The starting design is an antibody Fv modelled against a DUF192 domain-containing protein, with both its heavy chain (HC) and light chain (LC) resting on a largely hydrophobic surface of strands and loops.

Target sequence: MFRRSVPDGYALVFPFDGADTQWLHMLFVPFAIDALWLVDGEVRKRKRLAPFVGLGRGRADTVVELPAGAADGVSVGDEVRLVE

Starting design: VH: QVQLQQSDAELVKPGASVKISCKASGYRYSFGLMHWVKQKPEQGLEWIGYILTYDDETKYNEKFKGKATLTADKSSSTAYMQLNSLTSEDSAVYFCKMEPPAYWGQGTTLTVSS VL: DIVMTQSQKFMSTSLGNRVSVTCKASQNVKILLAWFQQKPGQSPKTLIYSASNRYSGVPDRFTGSGSGTDFTLTINNVQSEDLAEYFCQQYTTLPGTFGGGTKLEIK

A model of the two together, with the target as the first chain:
């Protein structure tokens, strides 16, 4: 398990009460993003979402959205921390 | 959990300017796409533009260039829309909308009256 | 700009009926079309994206259909809480343009 830090200013972070299936769609989003589904800080899914049509889902207590490319070195099983 | 809270209704005179705010809570708003939408009674909805809050990139509907200016303050998780040179045609409800995923602000009513 | 036309400004129905709201685009928007519901005094709510996919939490009595230029939102088994205005929006190109809206009333 690798530990990763996400700098403030590069991420949109959605915390939830407990882990559950979380959907993410790219309605009227004109650029690609990298999305991470986390449970207890551990990456359970990583997906690049295409502009407008991208769709992803995963079990998560936290979803992290990053600019496309920002998650290129992130693997399932890595630990992610948000650094302010 | 995620909420967008817009500033209160405004009553202003023609020729003035107004700055409407849209504060995000329940997450960190450092990378996001914030759309702004105008709704006039009986005329429906118009897309004004968006701001990408991480690098302040903006795109505007040509109709609103020069009328609207979109800005964001990442430290306060707040997006702003300034409307200049107000006329009665600017009287409307204005919404912010974040994506993805979709969250809407509650709307801010602007009334331009002499 | 792509013009989105909702030819019916008002529609009336009774509880339990099936209604269809139409939306026509001035040029091909493929399937990049969304439907929104706006109840009186509230902000809009996303119902349908990509022409036919229900947004999370939307009852299955709402269905979207169509592609290209002709689109339909169908509400089966209309409920009292479905009293609202319904808008389509295309998002194939900027500016993302909306239809003029259709108000659904219960008679």
């Amino acid at each position: 398990m690798f530990r990763r830090s996400v700098p403030d200013g590069y991420a949109l972070v959605f915390p939830f009460d407990g882990a559950d299936t979380q959907w993410l769609h790219m309605l009227f989003v004109p650029f690609a993003i990298d999305a991470l589904w986390l449970v207890d800080g551990e990456v359970r899914k990583r997906k690049r979402l295409a502009p407008f049509v991208g769709l992803g889902r995963g079990r998560a207590d936290t979803v992290v959205e990053l600019p496309a490319g920002a998650a290129d070195g992130v693997s399932v099983g890595d630990e992610v921390r948000l650094v302010e | 959990q995620v909420q967008l809270q817009q500033s209160d209704a405004e009553l202003v005179k023609p020729g003035a300017s107004v700055k409407i705010s849209c504060k995000a809570s329940g997450y960190r708003y450092s990378f996001g796409l914030m759309h702004w939408v105008k709704q006039k009674p009986e005329q429906g909805l118009e897309w004004i533009g968006y701001i990408l809050t991480y690098d302040d990139e903006t795109k505007y509907n040509e109709k609103f260039k020069g009328k609207a200016t979109l800005t964001a303050d990442k430290s306060s998780s707040t997006a702003y829309m300034q409307l200049n040179s107000l006329t009665s045609e600017d009287s409307a409800v204005y919404f912010c909308k974040m994506e993805p995923p979709a969250y809407w602000g509650q709307g801010t009513t602007l009334t331009v009256s002499s | 700009d792509i013009v989105m036309t909702q030819s019916q400004k008002f529609m009336s129905t009774s509880l339990g009926n099936r209604v269809s709201v139409t939306c026509k685009a001035s040029q091909n928007v493929k399937i990049l079309l969304a439907w929104f519901q706006q109840k009186p005094g509230q902000s809009p709510k996303t119902l349908i994206y990509s022409a036919s996919n229900r947004y999370s939490g939307v009852p299955d009595r709402f269905t979207g259909s169509g592609s290209g230029t002709d689109f339909t939102l169908t509400i089966n088994n209309v409920q009292s809480e479905d009293l609202a205005e319904y808008f389509c929006q295309q998002y194939t190109t900027l500016p993302g343009t909306f239809g003029g809206g259709t108000k659904l009333e219960i008679k």

Numbering runs sequentially along each chain, and residues without an HC or LC label belong to the target. The heavy chain covers Leu12 and Phe14 and reaches Phe31, while the light chain meets His25, Leu27 and Phe52. Both touch Phe28. All structures and binding outcomes here are predictions, with no experimental measurements behind them.

Problem: Round 1 pairs HC Tyr27Phe with HC Leu52Tyr. The original tyrosine, in CDR-H1, lies against Leu12 and Phe14, and the leucine, in CDR-H2, against Phe31. Is the variant a weaker or stronger partner for the target?

Solution: Stronger, by prediction, and it becomes the current lead. Both positions keep their partners, HC Tyr50 gains Phe31, and HC Pro100 trades Met26 for Ile33. Shedding a hydroxyl beside nonpolar residues may help, as may a ring beside Phe31, but the effects cannot be separated.

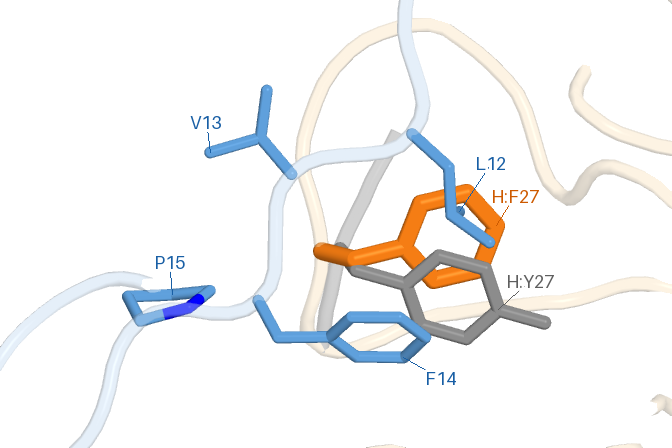
HC Tyr27Phe, with the old side chain gray, the new one orange, and target Leu12, Val13, Phe14 and Pro15 blue. These views use one predicted model apiece and draw its polar contacts as dashes; the discussion ignores those that don't recur across predictions.

Problem: Round 2 makes LC Gly96Phe in CDR-L3, where glycine only grazes Phe28. Claim: the variant and the current lead bind about equally. True or false?

Solution: False; the variant is predicted to bind better and is carried forward. The new ring meets Phe28 and Phe52, probably filling space that glycine leaves empty. Phe28 also gains LC Ala34 and LC Phe36 as neighbours while losing HC Trp47.

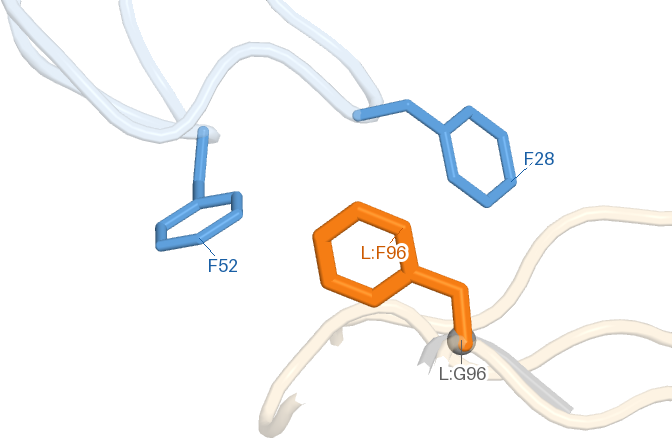
LC Gly96Phe beside target Phe28 and Phe52.

Problem: Round 3 combines HC Phe27Asp and HC Arg28Ser. The phenylalanine covers Leu12 and Phe14; the arginine touches Leu82 and shares a backbone hydrogen bond with Val13. Might the variant bind more poorly?

Solution: Yes, far poorer binding is expected, and the lead stands. No reliable pose emerges. Placing a charge against hydrophobic side chains is a plausible cost, though losing the arginine may also matter.

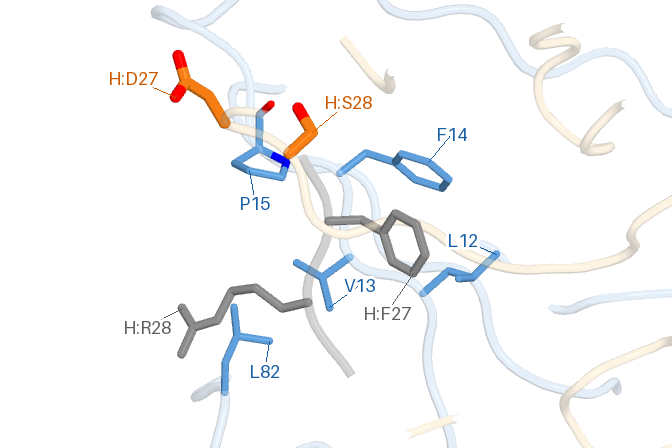
HC Phe27Asp and HC Arg28Ser, overlaid on the earlier pose, with target Leu12, Val13, Phe14 and Leu82.

Problem: Round 4 brings HC Ser30Thr and HC Tyr103Arg. The serine hydrogen-bonds to the Ala11 backbone, and the CDR-H3 tyrosine brushes Phe14. Do these substitutions hurt binding?

Solution: No, predicted binding is essentially unchanged, and neither is adopted. Threonine keeps a hydrogen bond to Ala11 and adds contact with Gly9, while arginine finds no lasting partner. The tyrosine's light touch seems dispensable.

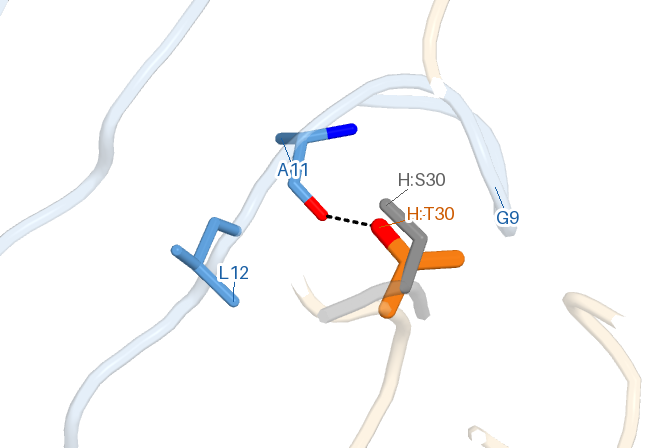
HC Ser30Thr near target Gly9, Ala11 and Leu12.

Problem: Round 5 tries HC Ser30Gly alone, replacing that same serine bonded to Ala11. Is this variant a weaker or stronger partner?

Solution: Apparently neither, as modelled, so the lead stays. Glycine merely skims Gly9 and Ala11, which suggests that the serine's hydrogen bonds contribute little overall.

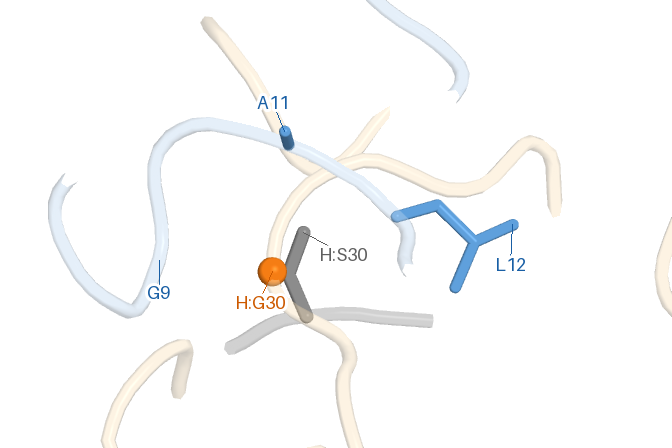
HC Ser30Gly near target Gly9, Ala11 and Leu12.

Problem: Round 6 makes LC Ala34Tyr in CDR-L1, where alanine sits against Phe28. Claim: binding stays about the same. True or false?

Solution: False; computed binding is far worse, and alanine stays. The variant cannot be placed with confidence. A tyrosine ring probably needs more room than exists beside Phe28.

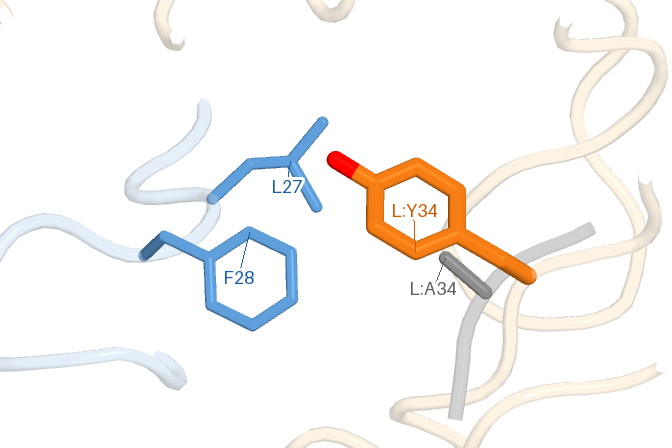
LC Ala34Tyr beside target Leu27 and Phe28.

Problem: Round 7 joins HC Tyr29Pro to HC Tyr103Gly. The first tyrosine contacts Asp8, Val13 and Leu82 and hydrogen-bonds to the Val83 backbone; the second grazes Phe14. Might poorer binding be expected?

Solution: Yes, much poorer binding is predicted, with no dependable pose, and both are dropped. Proline cannot match tyrosine's reach or hydroxyl and may distort CDR-H1. HC Tyr103 appears replaceable in round 4, but glycine there could still loosen its loop.

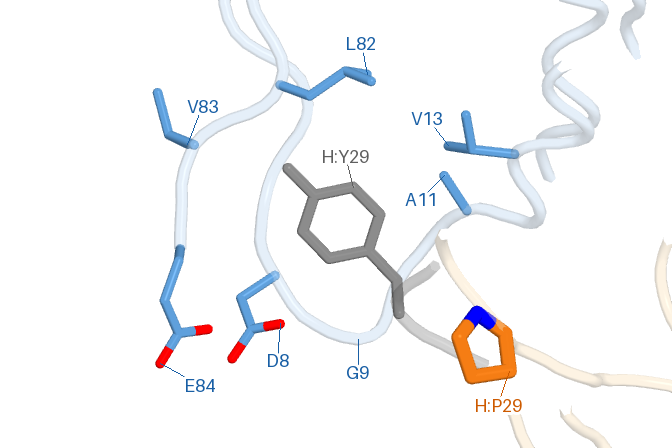
HC Tyr29Pro, overlaid on the earlier pose, with target Asp8, Val13, Leu82 and Val83.

Problem: Round 8 introduces HC Pro100Phe and LC Gln90Tyr. The CDR-H3 proline nestles against Val29, Ile33 and Glu65, while the CDR-L3 glutamine hardly reaches Phe28. Does the pair hurt binding?

Solution: Yes, it severely hurts predicted binding, and the lead is retained. The variant's placement is uncertain. Either bulky ring might crowd the interface, and removing proline could also reshape CDR-H3.

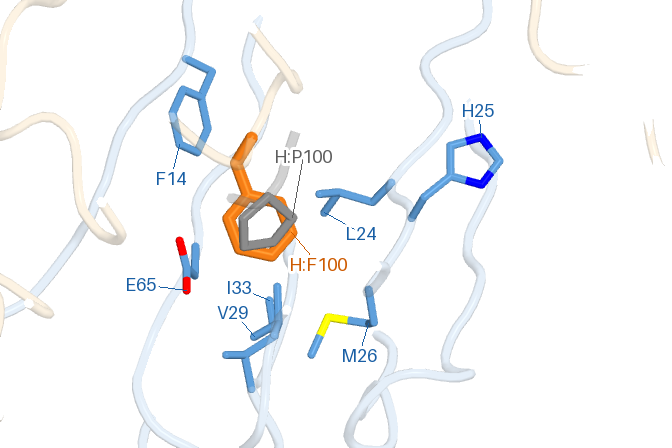
HC Pro100Phe among target Phe14, Leu24, Val29, Ile33 and Glu65.

Problem: Round 9 tests HC Arg28Asn with HC Tyr54Gln. The arginine meets Leu82 and the Val13 backbone, and the CDR-H2 tyrosine rests on Tyr10 and Pro67. Is the variant a weaker or stronger partner?

Solution: Far weaker, the prediction indicates, and it is set aside. Without a trustworthy pose, new contacts are unknown. The smaller amides may fail to replace the broad packing surfaces of arginine and tyrosine.

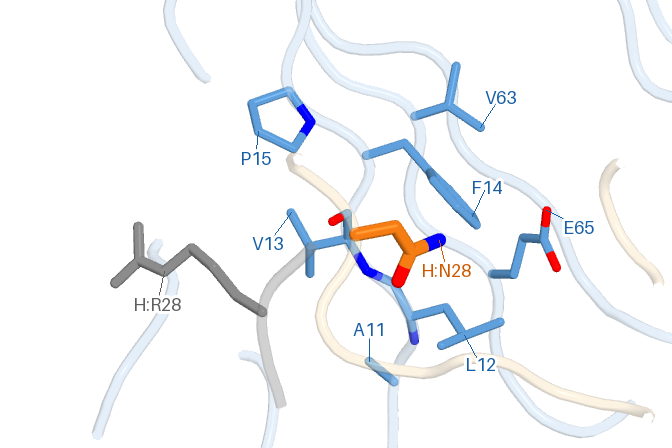
HC Arg28Asn, overlaid on the earlier pose, with target Ala11, Leu12, Val13 and Phe14.

Problem: Round 10 makes LC Val29Ile and LC Gln89Ala. The CDR-L1 valine has no consistent target contact, and the CDR-L3 glutamine touches Phe28. Claim: the variant binds about as well as the current lead. True or false?

Solution: False; it is predicted to bind better and becomes the current lead. Isoleucine remains off the target, and alanine still touches Phe28, so the contacts do not explain the gain. A small nonpolar neighbour may suit Phe28, or isoleucine may steady its own loop.

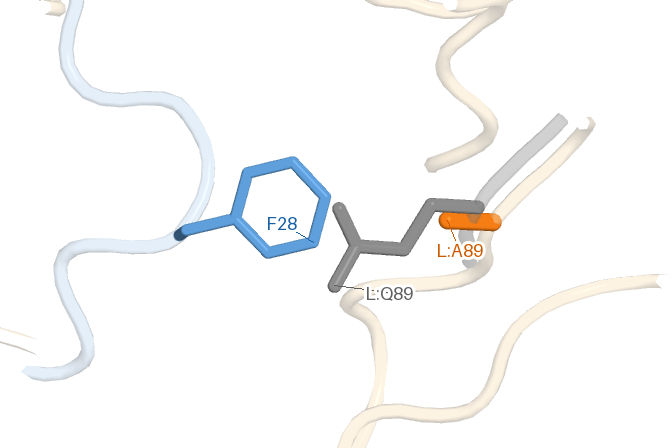
LC Gln89Ala beside target Phe28.

Problem: Round 11 couples HC Ser30Gly with LC Gln90Ile. The serine now only brushes Ala11 and Leu12, as the glutamine does Phe28. Might this variant bind more poorly?

Solution: Yes, poorer binding is expected, and it is not kept. Both new residues make only glancing contact. Elsewhere, despite some added packing, HC Tyr29 loses its hydrogen bond to Val83 and LC Leu32 loses Phe52. Since the glycine is tolerated in round 5, on an earlier lead, suspicion falls on losing LC Gln90, which may support its loop.

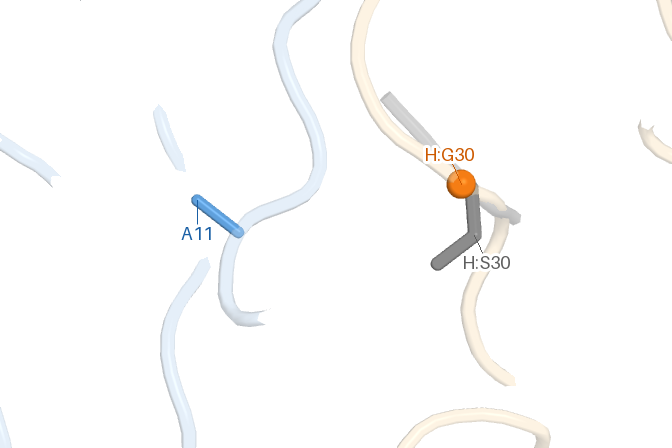
HC Ser30Gly near target Ala11.

Problem: Round 12 tries LC Tyr91Trp in CDR-L3, where tyrosine contacts Leu27, Phe28 and Phe52. Does the substitution hurt binding?

Solution: Yes, modelled binding falls sharply, so tyrosine stays. Tryptophan keeps all three partners and LC Leu32 gains Val53, leaving the loss unexplained by contacts. The larger ring may fit awkwardly.

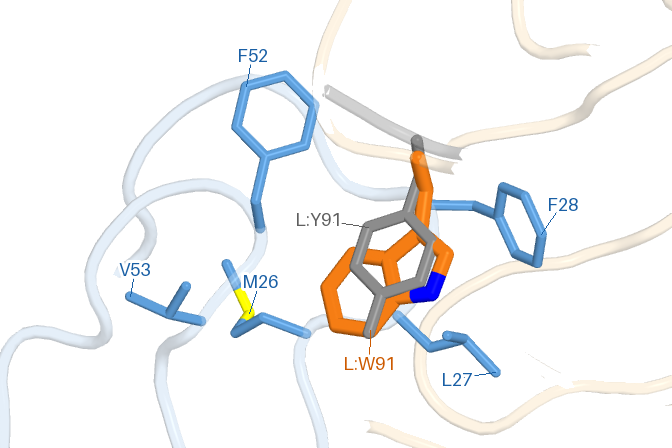
LC Tyr91Trp among target Leu27, Phe28, Phe52 and Val53.

Problem: Round 13 makes LC Ala34Met, replacing the methyl group next to Phe28. Is the variant a weaker or stronger partner?

Solution: Weaker, by prediction, and the lead holds. Methionine reaches Leu27 and Phe28, but LC Ala89 loses Phe28 and LC Leu32 shifts from Phe52 to Val53. Together with the tyrosine in round 6, this suggests that bulk here disturbs neighbouring packing.

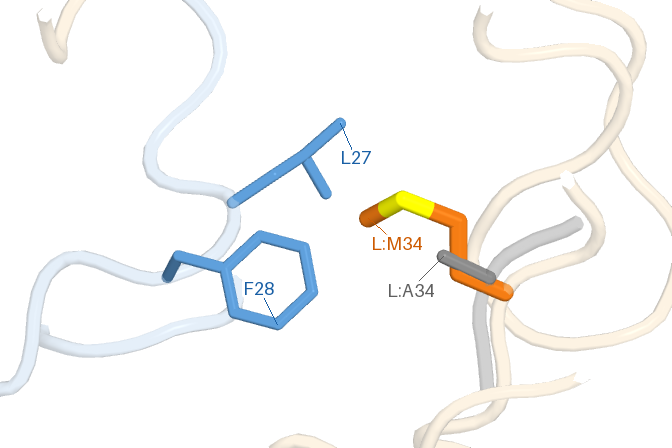
LC Ala34Met beside target Leu27 and Phe28.

Problem: Round 14 combines HC Gly32Ala and LC Leu94Pro. The CDR-H1 glycine skims Leu12, and the CDR-L3 leucine now has no persistent target contact. Claim: variant and current lead bind about equally. True or false?

Solution: False; the variant is computed to bind worse and is discarded. Neither position gains a partner. Some packing appears elsewhere, but HC Arg28 loses its salt bridge to Glu84, HC Tyr29 its packing against Val83, and HC Tyr50 its contact with Phe31. Removing glycine or adding proline restricts the backbone, which could displace neighbours.

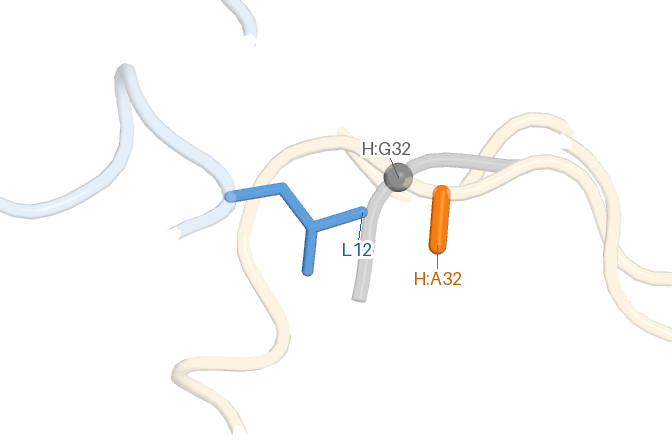
HC Gly32Ala near target Leu12.

Problem: Round 15 tests LC Phe96Val, replacing the ring that touches Phe28 and Phe52. Might binding be poorer?

Solution: Yes, far poorer binding is expected, and phenylalanine stays. Valine retains Phe28, but both it and LC Leu32 lose Phe52. Contacts gained elsewhere apparently cannot make up for the shorter reach.

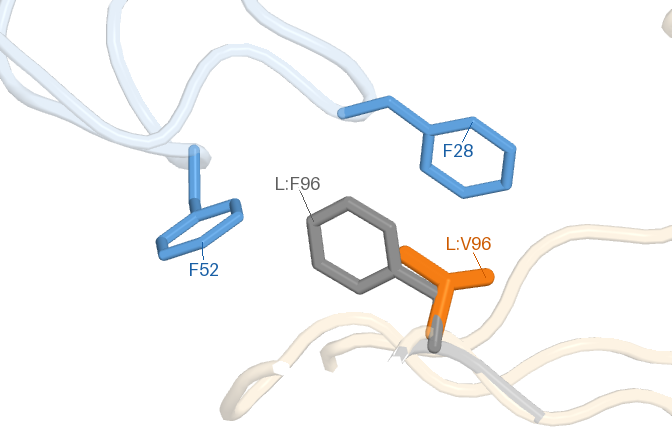
LC Phe96Val beside target Phe28 and Phe52.

Problem: Round 16 pairs HC Tyr52Ile with LC Phe96Pro. The tyrosine lies against Phe31, and the phenylalanine against Phe28 and Phe52. Do these substitutions hurt binding?

Solution: Yes, predicted binding suffers greatly, and neither is kept. Isoleucine still meets Phe31, although HC Tyr50 no longer does, and proline touches Phe28 but misses Phe52. That echoes round 15, though the heavy-chain change may share the blame.

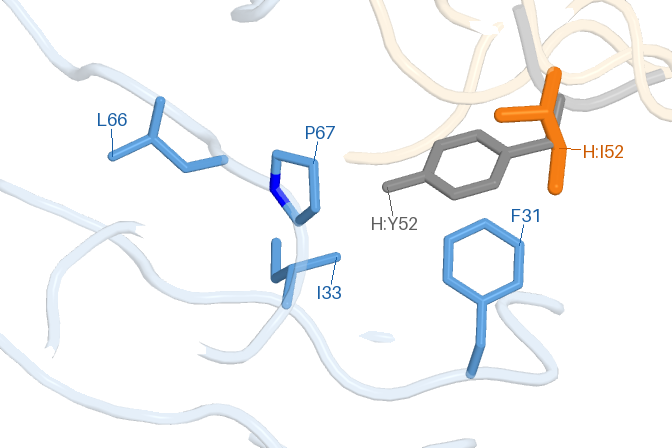
HC Tyr52Ile near target Phe31, Ile33, Leu66 and Pro67.

The best design overall is the lead from round 10, carrying HC Tyr27Phe, HC Leu52Tyr, LC Val29Ile, LC Gln89Ala and LC Gly96Phe. It is predicted to bind far better than the start, with moderate confidence in its modelled interface.

Final design: VH: QVQLQQSDAELVKPGASVKISCKASGFRYSFGLMHWVKQKPEQGLEWIGYIYTYDDETKYNEKFKGKATLTADKSSSTAYMQLNSLTSEDSAVYFCKMEPPAYWGQGTTLTVSS VL: DIVMTQSQKFMSTSLGNRVSVTCKASQNIKILLAWFQQKPGQSPKTLIYSASNRYSGVPDRFTGSGSGTDFTLTINNVQSEDLAEYFCAQYTTLPFTFGGGTKLEIK

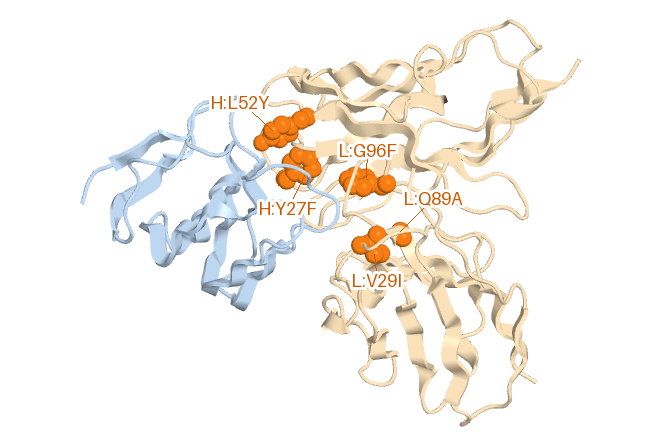
The final complex, with the target pale blue, the binder pale orange, and side chains that differ from the start as orange spheres.

Against this target, the predictions favor closely fitted hydrophobic packing around Phe28 and Phe52. That means phenylalanine at LC 96, the only gain traced to a single substitution, tyrosine rather than tryptophan at LC 91, and a small alanine at LC 34. Alanine at LC 89 is favored in company with isoleucine at LC 29.

On the heavy chain, the favored design places aromatic rings at HC 27 against Leu12 and Phe14, HC 29 against Val13 and Leu82, HC 52 against Phe31, and HC 54 against Tyr10 and Pro67. It also keeps HC Arg28 and HC Pro100, though the evidence for all these positions comes from paired substitutions. HC 30 appears tolerant of small residues.

The predictions argue against adding bulk at LC 34 or LC 91 and against shortening LC 96. More tentatively, they discourage a charge at HC 27 and changes to likely loop-shaping residues such as HC Gly32 and LC Gln90, even though these scarcely meet the target.